# Questions and answers on a nanobody against a SPOR domain

The target is the SPOR domain-containing protein from Cyanobacteriota.

Target sequence: MFSPVYSLRSGDSFMVPTGLVFVRFAEGVPAESHQDAIEQAGYKINEIPPYAPHAAWVYAQSGEIADALSQLSKLEAIPDVENVEPQMLMQRSHR

Starting nanobody, numbered sequentially along the chain: QVQLVESGGGLVQPGRSLRLSCAASGYSISLYRSAWYRQAPGKQRELVASILVAGITKYADSVKGRFTISRDNGKNTVYLQMNSLKPEDTAVYYCNVGENEYWGQGTQVTVSS

Structure prediction before any mutation:
């Protein structure tokens, strides 16, 4: 699995997607209760953080990072979703 | 380094409009939730509006139908159009990008006769 490199910023820094996407539901709504909707959107739950049971890290069922980034609107359409955020690592070009 | 700079606040009469801008530098806003919060004196900061990465918008009940959040990814800027302003909209307005990660310094909006 390869991560595409994106230049999402001006200057000498750029962001590299990992393929994980953070999904946060409304407070009090367990992410597990929307597991079927996440799967219908084309994703799978990777992890539900114990400190935030209303959130989940998800990944595209295809395993492709490009699919995880291109289908974010399907996650945003799930009831009770308040944020959807792809995980990005900052990569500096200076040393 | 990441910066968010709000502008567009001011003193206006009730019923008038203002447009707030939040220009981001140091990273692209295109992959993050953007939001406007406000805080009136003696009150807790509250979410006013948010726009998600793929464009879904959400609003506090007190501003629905009057305020519109929007984003221009090419200018790396998020906006809040505030119509039909009321005295209860008086507050410092803050731009937020990410999961509460980056914040502007705030811009004052005062709605008074």
């Amino acid at each position: 699995m390869f991560s595409p490199v994106y230049s999402l910023r001006s200057g000498d820094s750029f962001m590299v997607p990992t393929g994980l996407v953070f999904v946060r539901f409304a407070e009090g709504v367990p992410a597990e209760s929307h597991q079927d909707a996440i799967e219908q959107a084309g994703y799978k739950i990777n992890e539900i953080p114990p400190y935030a049971p209303h959130a989940a890290w998800v990944y595209a069922q295809s395993g492709e990072i490009a699919d995880a980034l291109s289908q974010l609107s399907k996650l945003e359409a799930i009831p009770d979703v308040e944020n959807v955020e792809p995980q990005m690592l900052m990569q500096r070009s200076h040393r | 380094q990441v910066q968010l700079v709000e502008s567009g606040g001011g003193l206006v009469q009730p019923g008038r409009s203002l447009r707030l801008s939040c220009a981001a530098s140091g990273y692209s806003i295109s992959l993050y939730r953007s939001a406007w919060y406000r805080q009136a004196p003696g009150k807790q900061r509250e979410l006013v509006a948010s726009i998600l990465v793929a464009g879904i918008t959400k609003y506090a009940d007190s501003v629905k139908g009057r305020f519109t959040i929007s984003r221009d990814n090419g200018k790396n800027t998020v906006y809040l159009q505030m119509n039909s302003l009321k005295p209860e909209d008086t507050a410092v307005y803050y731009c937020n990008v990410g999961e509460n990660e980056y914040w502007g310094q705030g811009t004052q909006v005062t709605v008074s006769s």

The structures and binding outcomes here were all computed by a structure prediction model; none was measured.

## 1. S28G

Q: The starting design is the first baseline. Its S28, in CDR1, rests against the target's L8. What does the mutation S28G do?

A: The mutant is about as good a predicted binder as the baseline, which stays as it is. G28 has no side chain and only grazes the target's R9. The small contact between S28 and L8 probably contributes little.

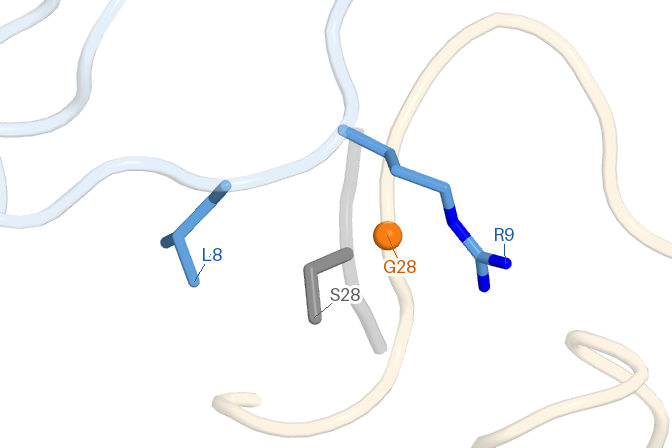
Close-up of S28G, with target residues L8 and R9. Dashes in these pictures mark polar contacts in a single prediction; some don't hold up in repeat predictions, and the text doesn't count them.

## 2. L31F/E99D

Q: Two mutations come together. In CDR1, L31 lies against the target's L8 and M88. In CDR3, E99 forms a salt bridge with the target's R24 and a hydrogen bond with N83, touches F22, and sits near the like-charged E85. How does L31F/E99D compare?

A: It is a far better predicted binder and becomes the new baseline. F31 keeps L8 and M88 and adds the target's P86. D99 keeps the salt bridge and the hydrogen bond but no longer touches F22. The larger aromatic ring may cover more of the greasy surface, though this pair alone cannot show which mutation brings the gain.

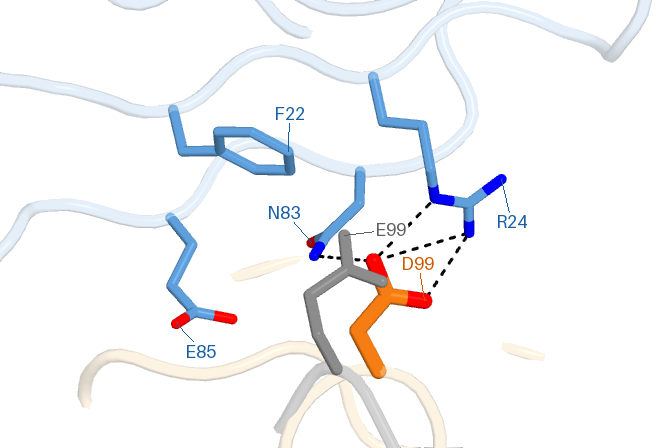
Close-up of E99D, with target residues F22, R24, N83 and E85.

## 3. A54G/D99E

Q: A54, in CDR2, nestles against the target's L72, S73 and E76, and its backbone hydrogen-bonds to E76. D99 holds R24 and N83. What follows from A54G/D99E?

A: This mutant is a far poorer predicted binder, so the baseline is kept. G54 retains the backbone hydrogen bond but loses the side-chain contacts with L72, S73 and E76. E99 still bonds to R24 and N83, and V53 gains contact with the target's E85. Losing alanine's methyl group may hurt, but the two mutations are not separated here.

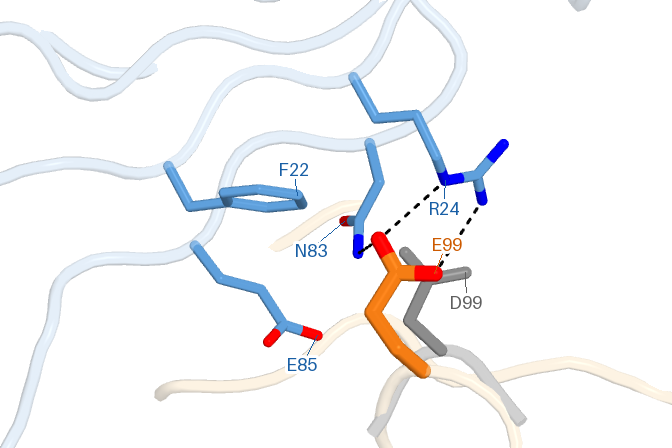
Close-up of D99E, with target residues F22, R24, N83 and E85.

## 4. I56T

Q: I56, in CDR2, lies against the target's E76 and hydrogen-bonds to it through its backbone. What does I56T change?

A: The mutant is a better predicted binder and becomes the baseline. T56 keeps both contacts and adds a second hydrogen bond to E76, while the neighboring G55 loses its own backbone bond to that residue. A polar side chain probably suits the charged E76 better than a purely greasy one.

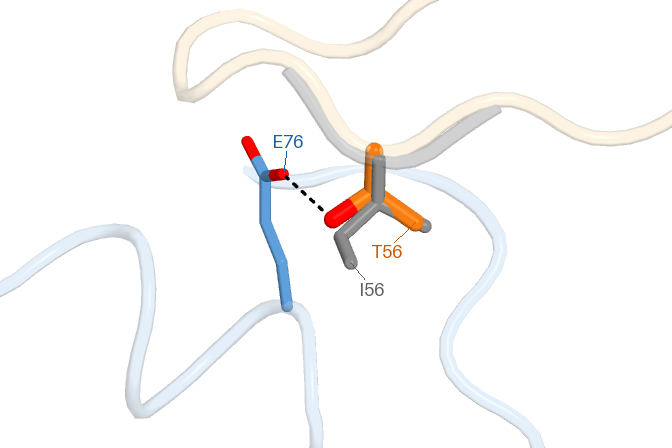
Close-up of I56T, with target residue E76.

## 5. D99E

Q: D99 makes a salt bridge with the target's R24 and a hydrogen bond with N83. How does the mutation D99E fare by itself?

A: Predicted binding is about the same, and the baseline keeps D99. E99 preserves both bonds and adds contact with F22 and R24, but again lies near the like-charged E85. The negative charge seems to matter more than the side chain's length. This result also suggests that F31 accounts for most of the gain in L31F/E99D, and A54G for most of the loss in A54G/D99E, although residue 56 was still isoleucine in those mutants.

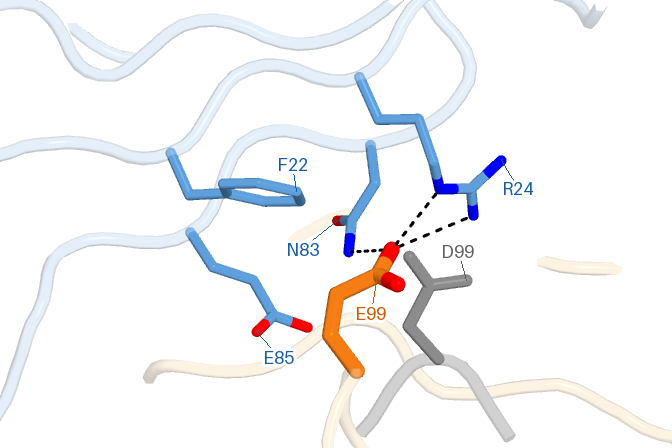
Close-up of D99E, with target residues F22, R24, N83 and E85.

## 6. D99L

Q: The same D99, with its bonds to the target's R24 and N83, now becomes leucine. What does D99L do?

A: It gives a far poorer predicted binder, and the baseline is unchanged. L99 touches only the target's F22; the salt bridge and the hydrogen bond are both gone. An uncharged, greasy side chain cannot answer the positive charge of R24, which likely explains the drop.

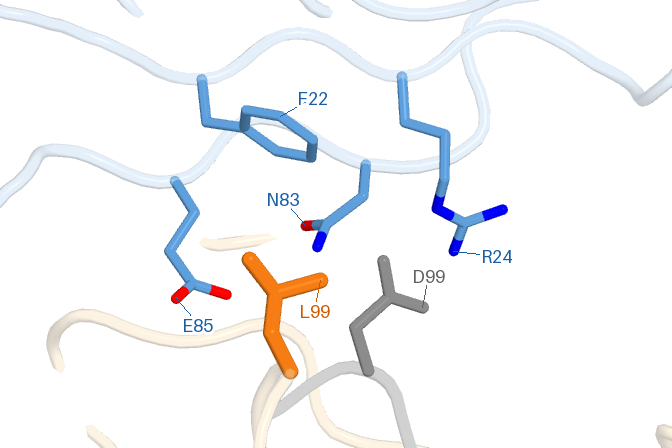
Close-up of D99L, with target residues F22, R24, N83 and E85.

## 7. V53M/T56K

Q: Both residues are in CDR2. V53 lies against the target's L72 and P86 and hydrogen-bonds to E76 through its backbone; T56 bonds to E76 through both backbone and side chain. How does V53M/T56K rank?

A: As a far poorer predicted binder, so the baseline stands. M53 shows the same contacts as V53. K56 keeps its backbone bond to E76 but loses the side-chain one, while G55 regains a backbone bond there. The lost hydrogen bond may contribute, yet the contacts do not fully explain so large a fall, nor do they divide it between the two mutations.

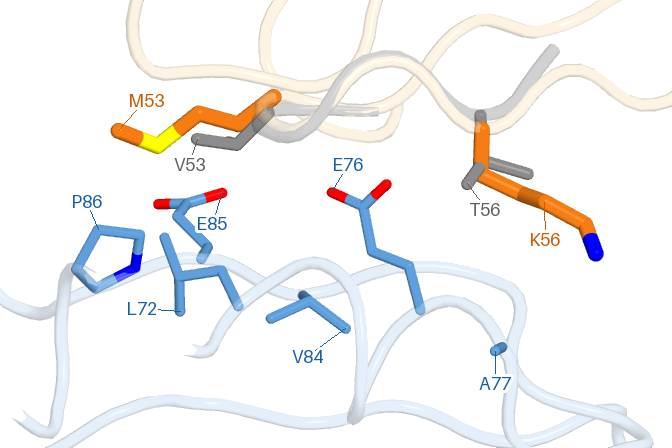
Close-up of V53M and T56K, with target residues L72, E76, A77, V84, E85 and P86.

## 8. A54H

Q: A54 sits against the target's L72, S73 and E76, with a backbone hydrogen bond to E76. What happens with A54H?

A: The mutant is a far poorer predicted binder, and A54 remains in the baseline. H54 still meets L72 and S73 and keeps the backbone bond, but its packing against E76 is lost, and V53 no longer reaches the target's P86. A side chain this much larger is probably hard to fit in alanine's place.

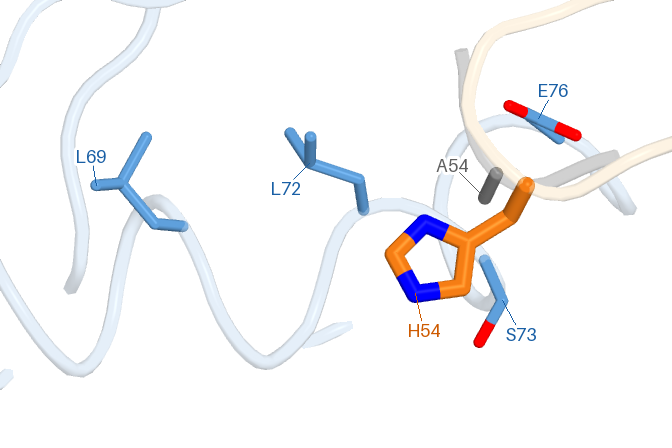
Close-up of A54H, with target residues L69, L72, S73 and E76.

## 9. F31T/D99L

Q: In the baseline, F31 touches the target's Y6, M15, P86 and M88, while D99 bonds to R24 and N83. What does the double mutant F31T/D99L do?

A: Its predicted binding is far poorer, and the baseline is retained. T31 has only slight contact with the target's E85 and P86. L99 leans on F22 and E85 and makes neither of the old bonds. D99L is already far poorer by itself, so the cost of the smaller, more polar T31 cannot be read from this pair.

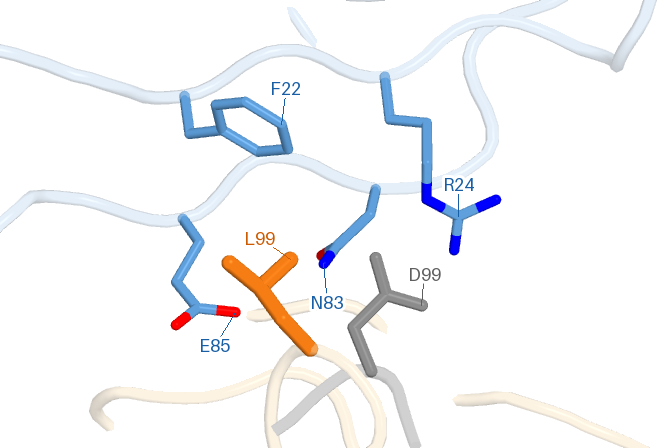
Close-up of D99L, with target residues F22, R24, N83 and E85.

## 10. L52M

Q: L52, in CDR2, lies across the target's E76, E82 and N83. Does L52M matter?

A: Hardly: the mutant is about equal to the baseline as a predicted binder, and L52 is kept. M52 holds all three contacts and adds the target's V81. Leucine and methionine are both greasy and similar in size, which probably makes them interchangeable here.

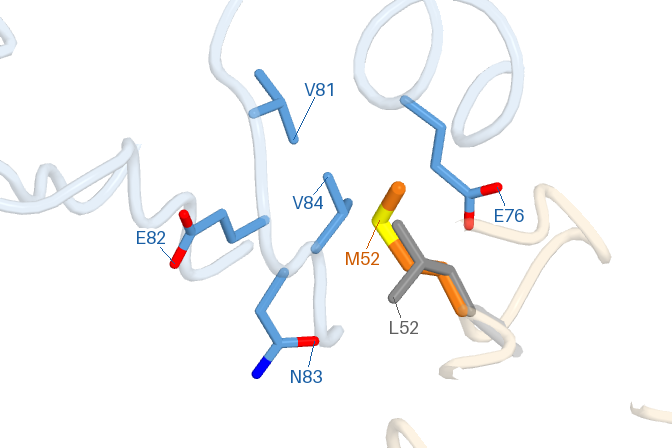
Close-up of L52M, with target residues E76, V81, E82, N83 and V84.

## 11. A54I/D99S

Q: A54 contacts the target's L72, S73 and E76; D99 bonds to R24 and N83. What results from A54I/D99S?

A: A far poorer predicted binder results, and the baseline holds. The model does not place this mutant reliably on the target, so its new contacts cannot be read. Serine has no charge to pair with R24, a likely part of the loss, but the share due to I54 is unknown.

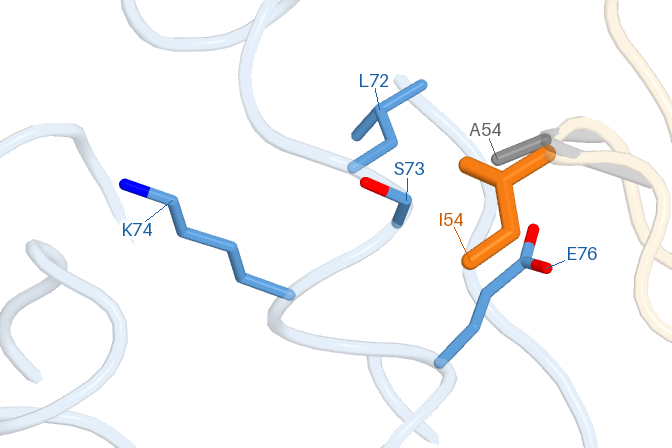
Close-up of A54I, laid onto the earlier design's pose, with target residues L72, S73, K74 and E76.

## 12. L52Y

Q: L52 again starts out against the target's E76, E82 and N83. What does L52Y do?

A: It makes a far poorer predicted binder, so L52 stays in the baseline. Y52 keeps those three contacts and even gains a side-chain hydrogen bond to the backbone of E82, while A54 loses its packing against E76. The contacts alone do not account for the size of the fall; the bulk of the ring may disturb its surroundings.

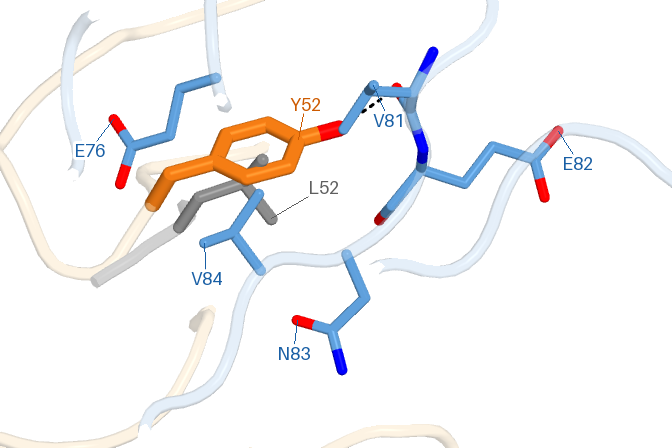
Close-up of L52Y, with target residues E76, V81, E82, N83 and V84.

## 13. V53L

Q: V53 touches the target's L72 and P86, and its backbone bonds to E76. How does V53L compare?

A: The mutant is a far poorer predicted binder, and the baseline keeps valine. L53 shows exactly the same contacts, so they offer no explanation. Perhaps the slightly larger side chain is a strain in this spot, but that is only a guess from size.

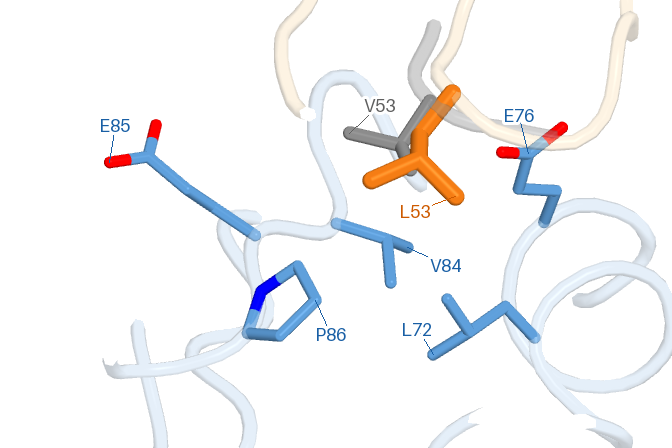
Close-up of V53L, with target residues L72, E76, V84, E85 and P86.

## 14. Y32R

Q: Y32, in CDR1, lies against the target's M15 and E85. What does Y32R bring?

A: The result is a better predicted binder, which becomes the baseline. R32 gives up M15 but stays against E85 and forms a salt bridge with it; nearby, F31 gains contact with the target's L8. Placing a positive charge beside the negative E85 is the likely benefit.

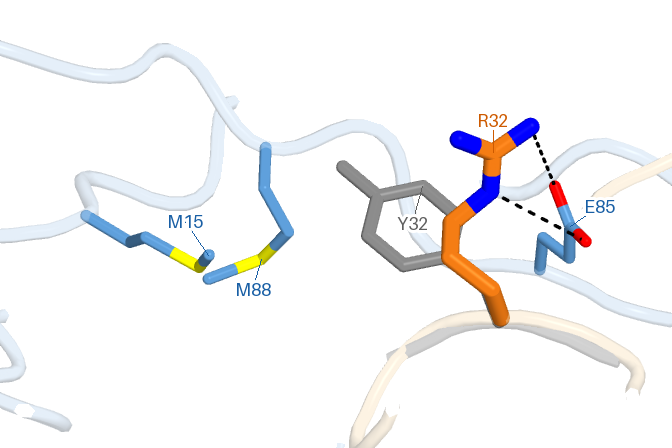
Close-up of Y32R, with target residues M15, E85 and M88.

## 15. R33H/T56H

Q: R33, in CDR1, touches the target's N83, hydrogen-bonds to E85 through its backbone, and sits near the like-charged R24. T56 bonds to E76 through backbone and side chain. What does R33H/T56H do?

A: This is a far poorer predicted binder, and the baseline is unchanged. H33 keeps the N83 contact and the backbone bond. H56 keeps its backbone bond but loses the side-chain one, and F31 loses L8. The missing bond to E76 may play a part, though the pair leaves the two mutations unresolved.

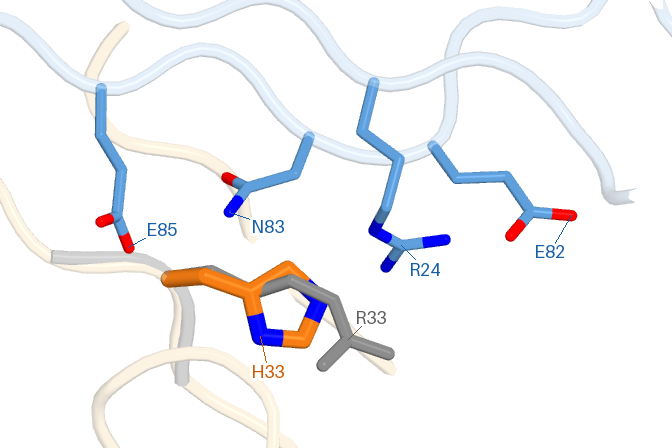
Close-up of R33H, with target residues R24, E82, N83 and E85.

## 16. V53E

Q: V53 now rests against the target's L72, E85 and P86, with its backbone bonded to E76. What is the effect of V53E?

A: The mutant is a poorer predicted binder, and V53 is kept in the baseline. E53 retains L72 and the backbone bond but loses E85 and P86, and F31 loses L8. A negative side chain is probably unwelcome close to the target's own acids, E76 and E85.

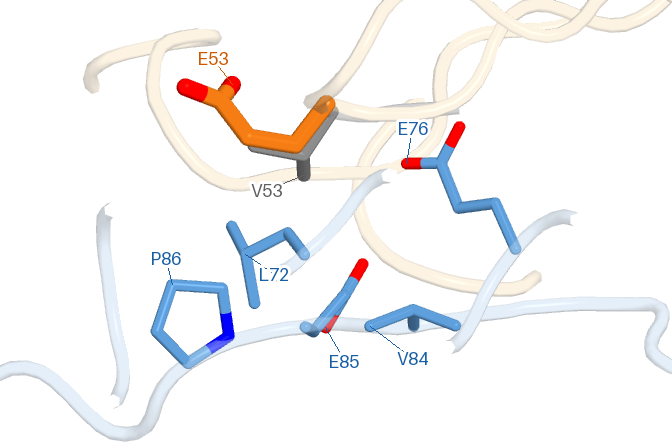
Close-up of V53E, with target residues L72, E76, V84, E85 and P86.

## 17. K58P

Q: K58, in CDR2, makes a side-chain hydrogen bond to the backbone of the target's V81. What happens with K58P?

A: Predicted binding stays about the same, and the baseline keeps K58. P58 has no steady contact with the target, and F31 loses L8. The hydrogen bond to V81 therefore seems to add little.

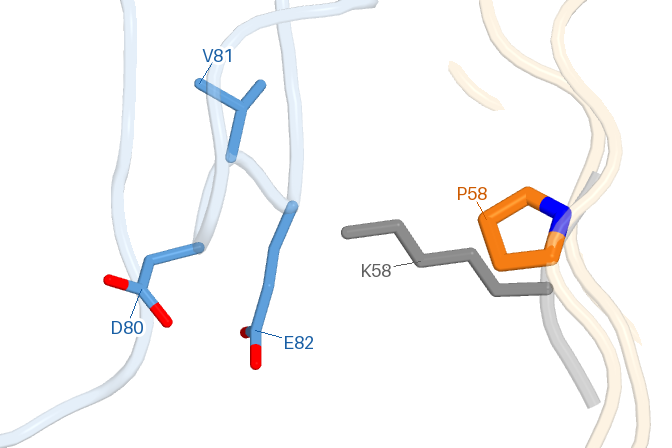
Close-up of K58P, with target residues D80, V81 and E82.

## The final design

Q: Which design is the best overall?

A: It is the baseline set by Y32R, which carries L31F, E99D, I56T and Y32R. It is a far better predicted binder than the starting design.

Final sequence: QVQLVESGGGLVQPGRSLRLSCAASGYSISFRRSAWYRQAPGKQRELVASILVAGTTKYADSVKGRFTISRDNGKNTVYLQMNSLKPEDTAVYYCNVGDNEYWGQGTQVTVSS

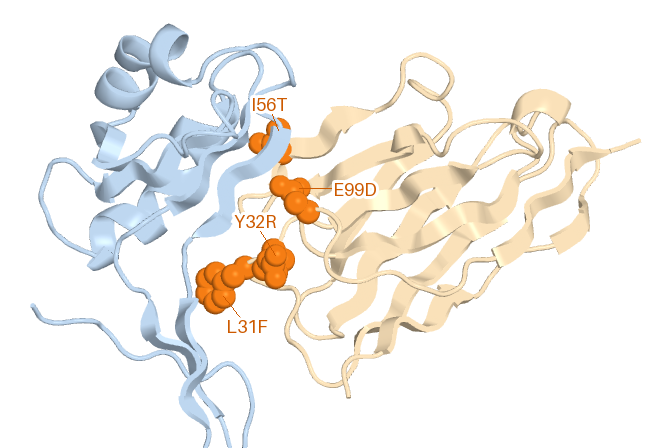
The whole final complex, target pale blue and binder pale orange, with the side chains that differ from the start as orange spheres.

## What this target wants from a binder

Q: Which binder positions carry the interface, and what does each need?

A: In CDR1, the predictions favor an aromatic F31 over the target's L8, P86 and M88, although its benefit is inferred from a double mutant. They favor a positive R32 beside E85. R33 was changed only together with T56, so its own role stays open.

In CDR2, they favor a greasy, flexible L52 or M52 over a bulky tyrosine. V53 is best left alone: leucine and glutamate are both poorer, and methionine falls in a pair. A54 should stay small, since histidine is far poorer; glycine and isoleucine also fail, but only in pairs. T56 suits E76 through its side-chain hydrogen bond.

In CDR3, residue 99 should be an acid, aspartate or glutamate, to pair with R24. Avoid leucine there; serine fares badly too, in a pair. Positions 28 and 58 look tolerant of the single changes tried.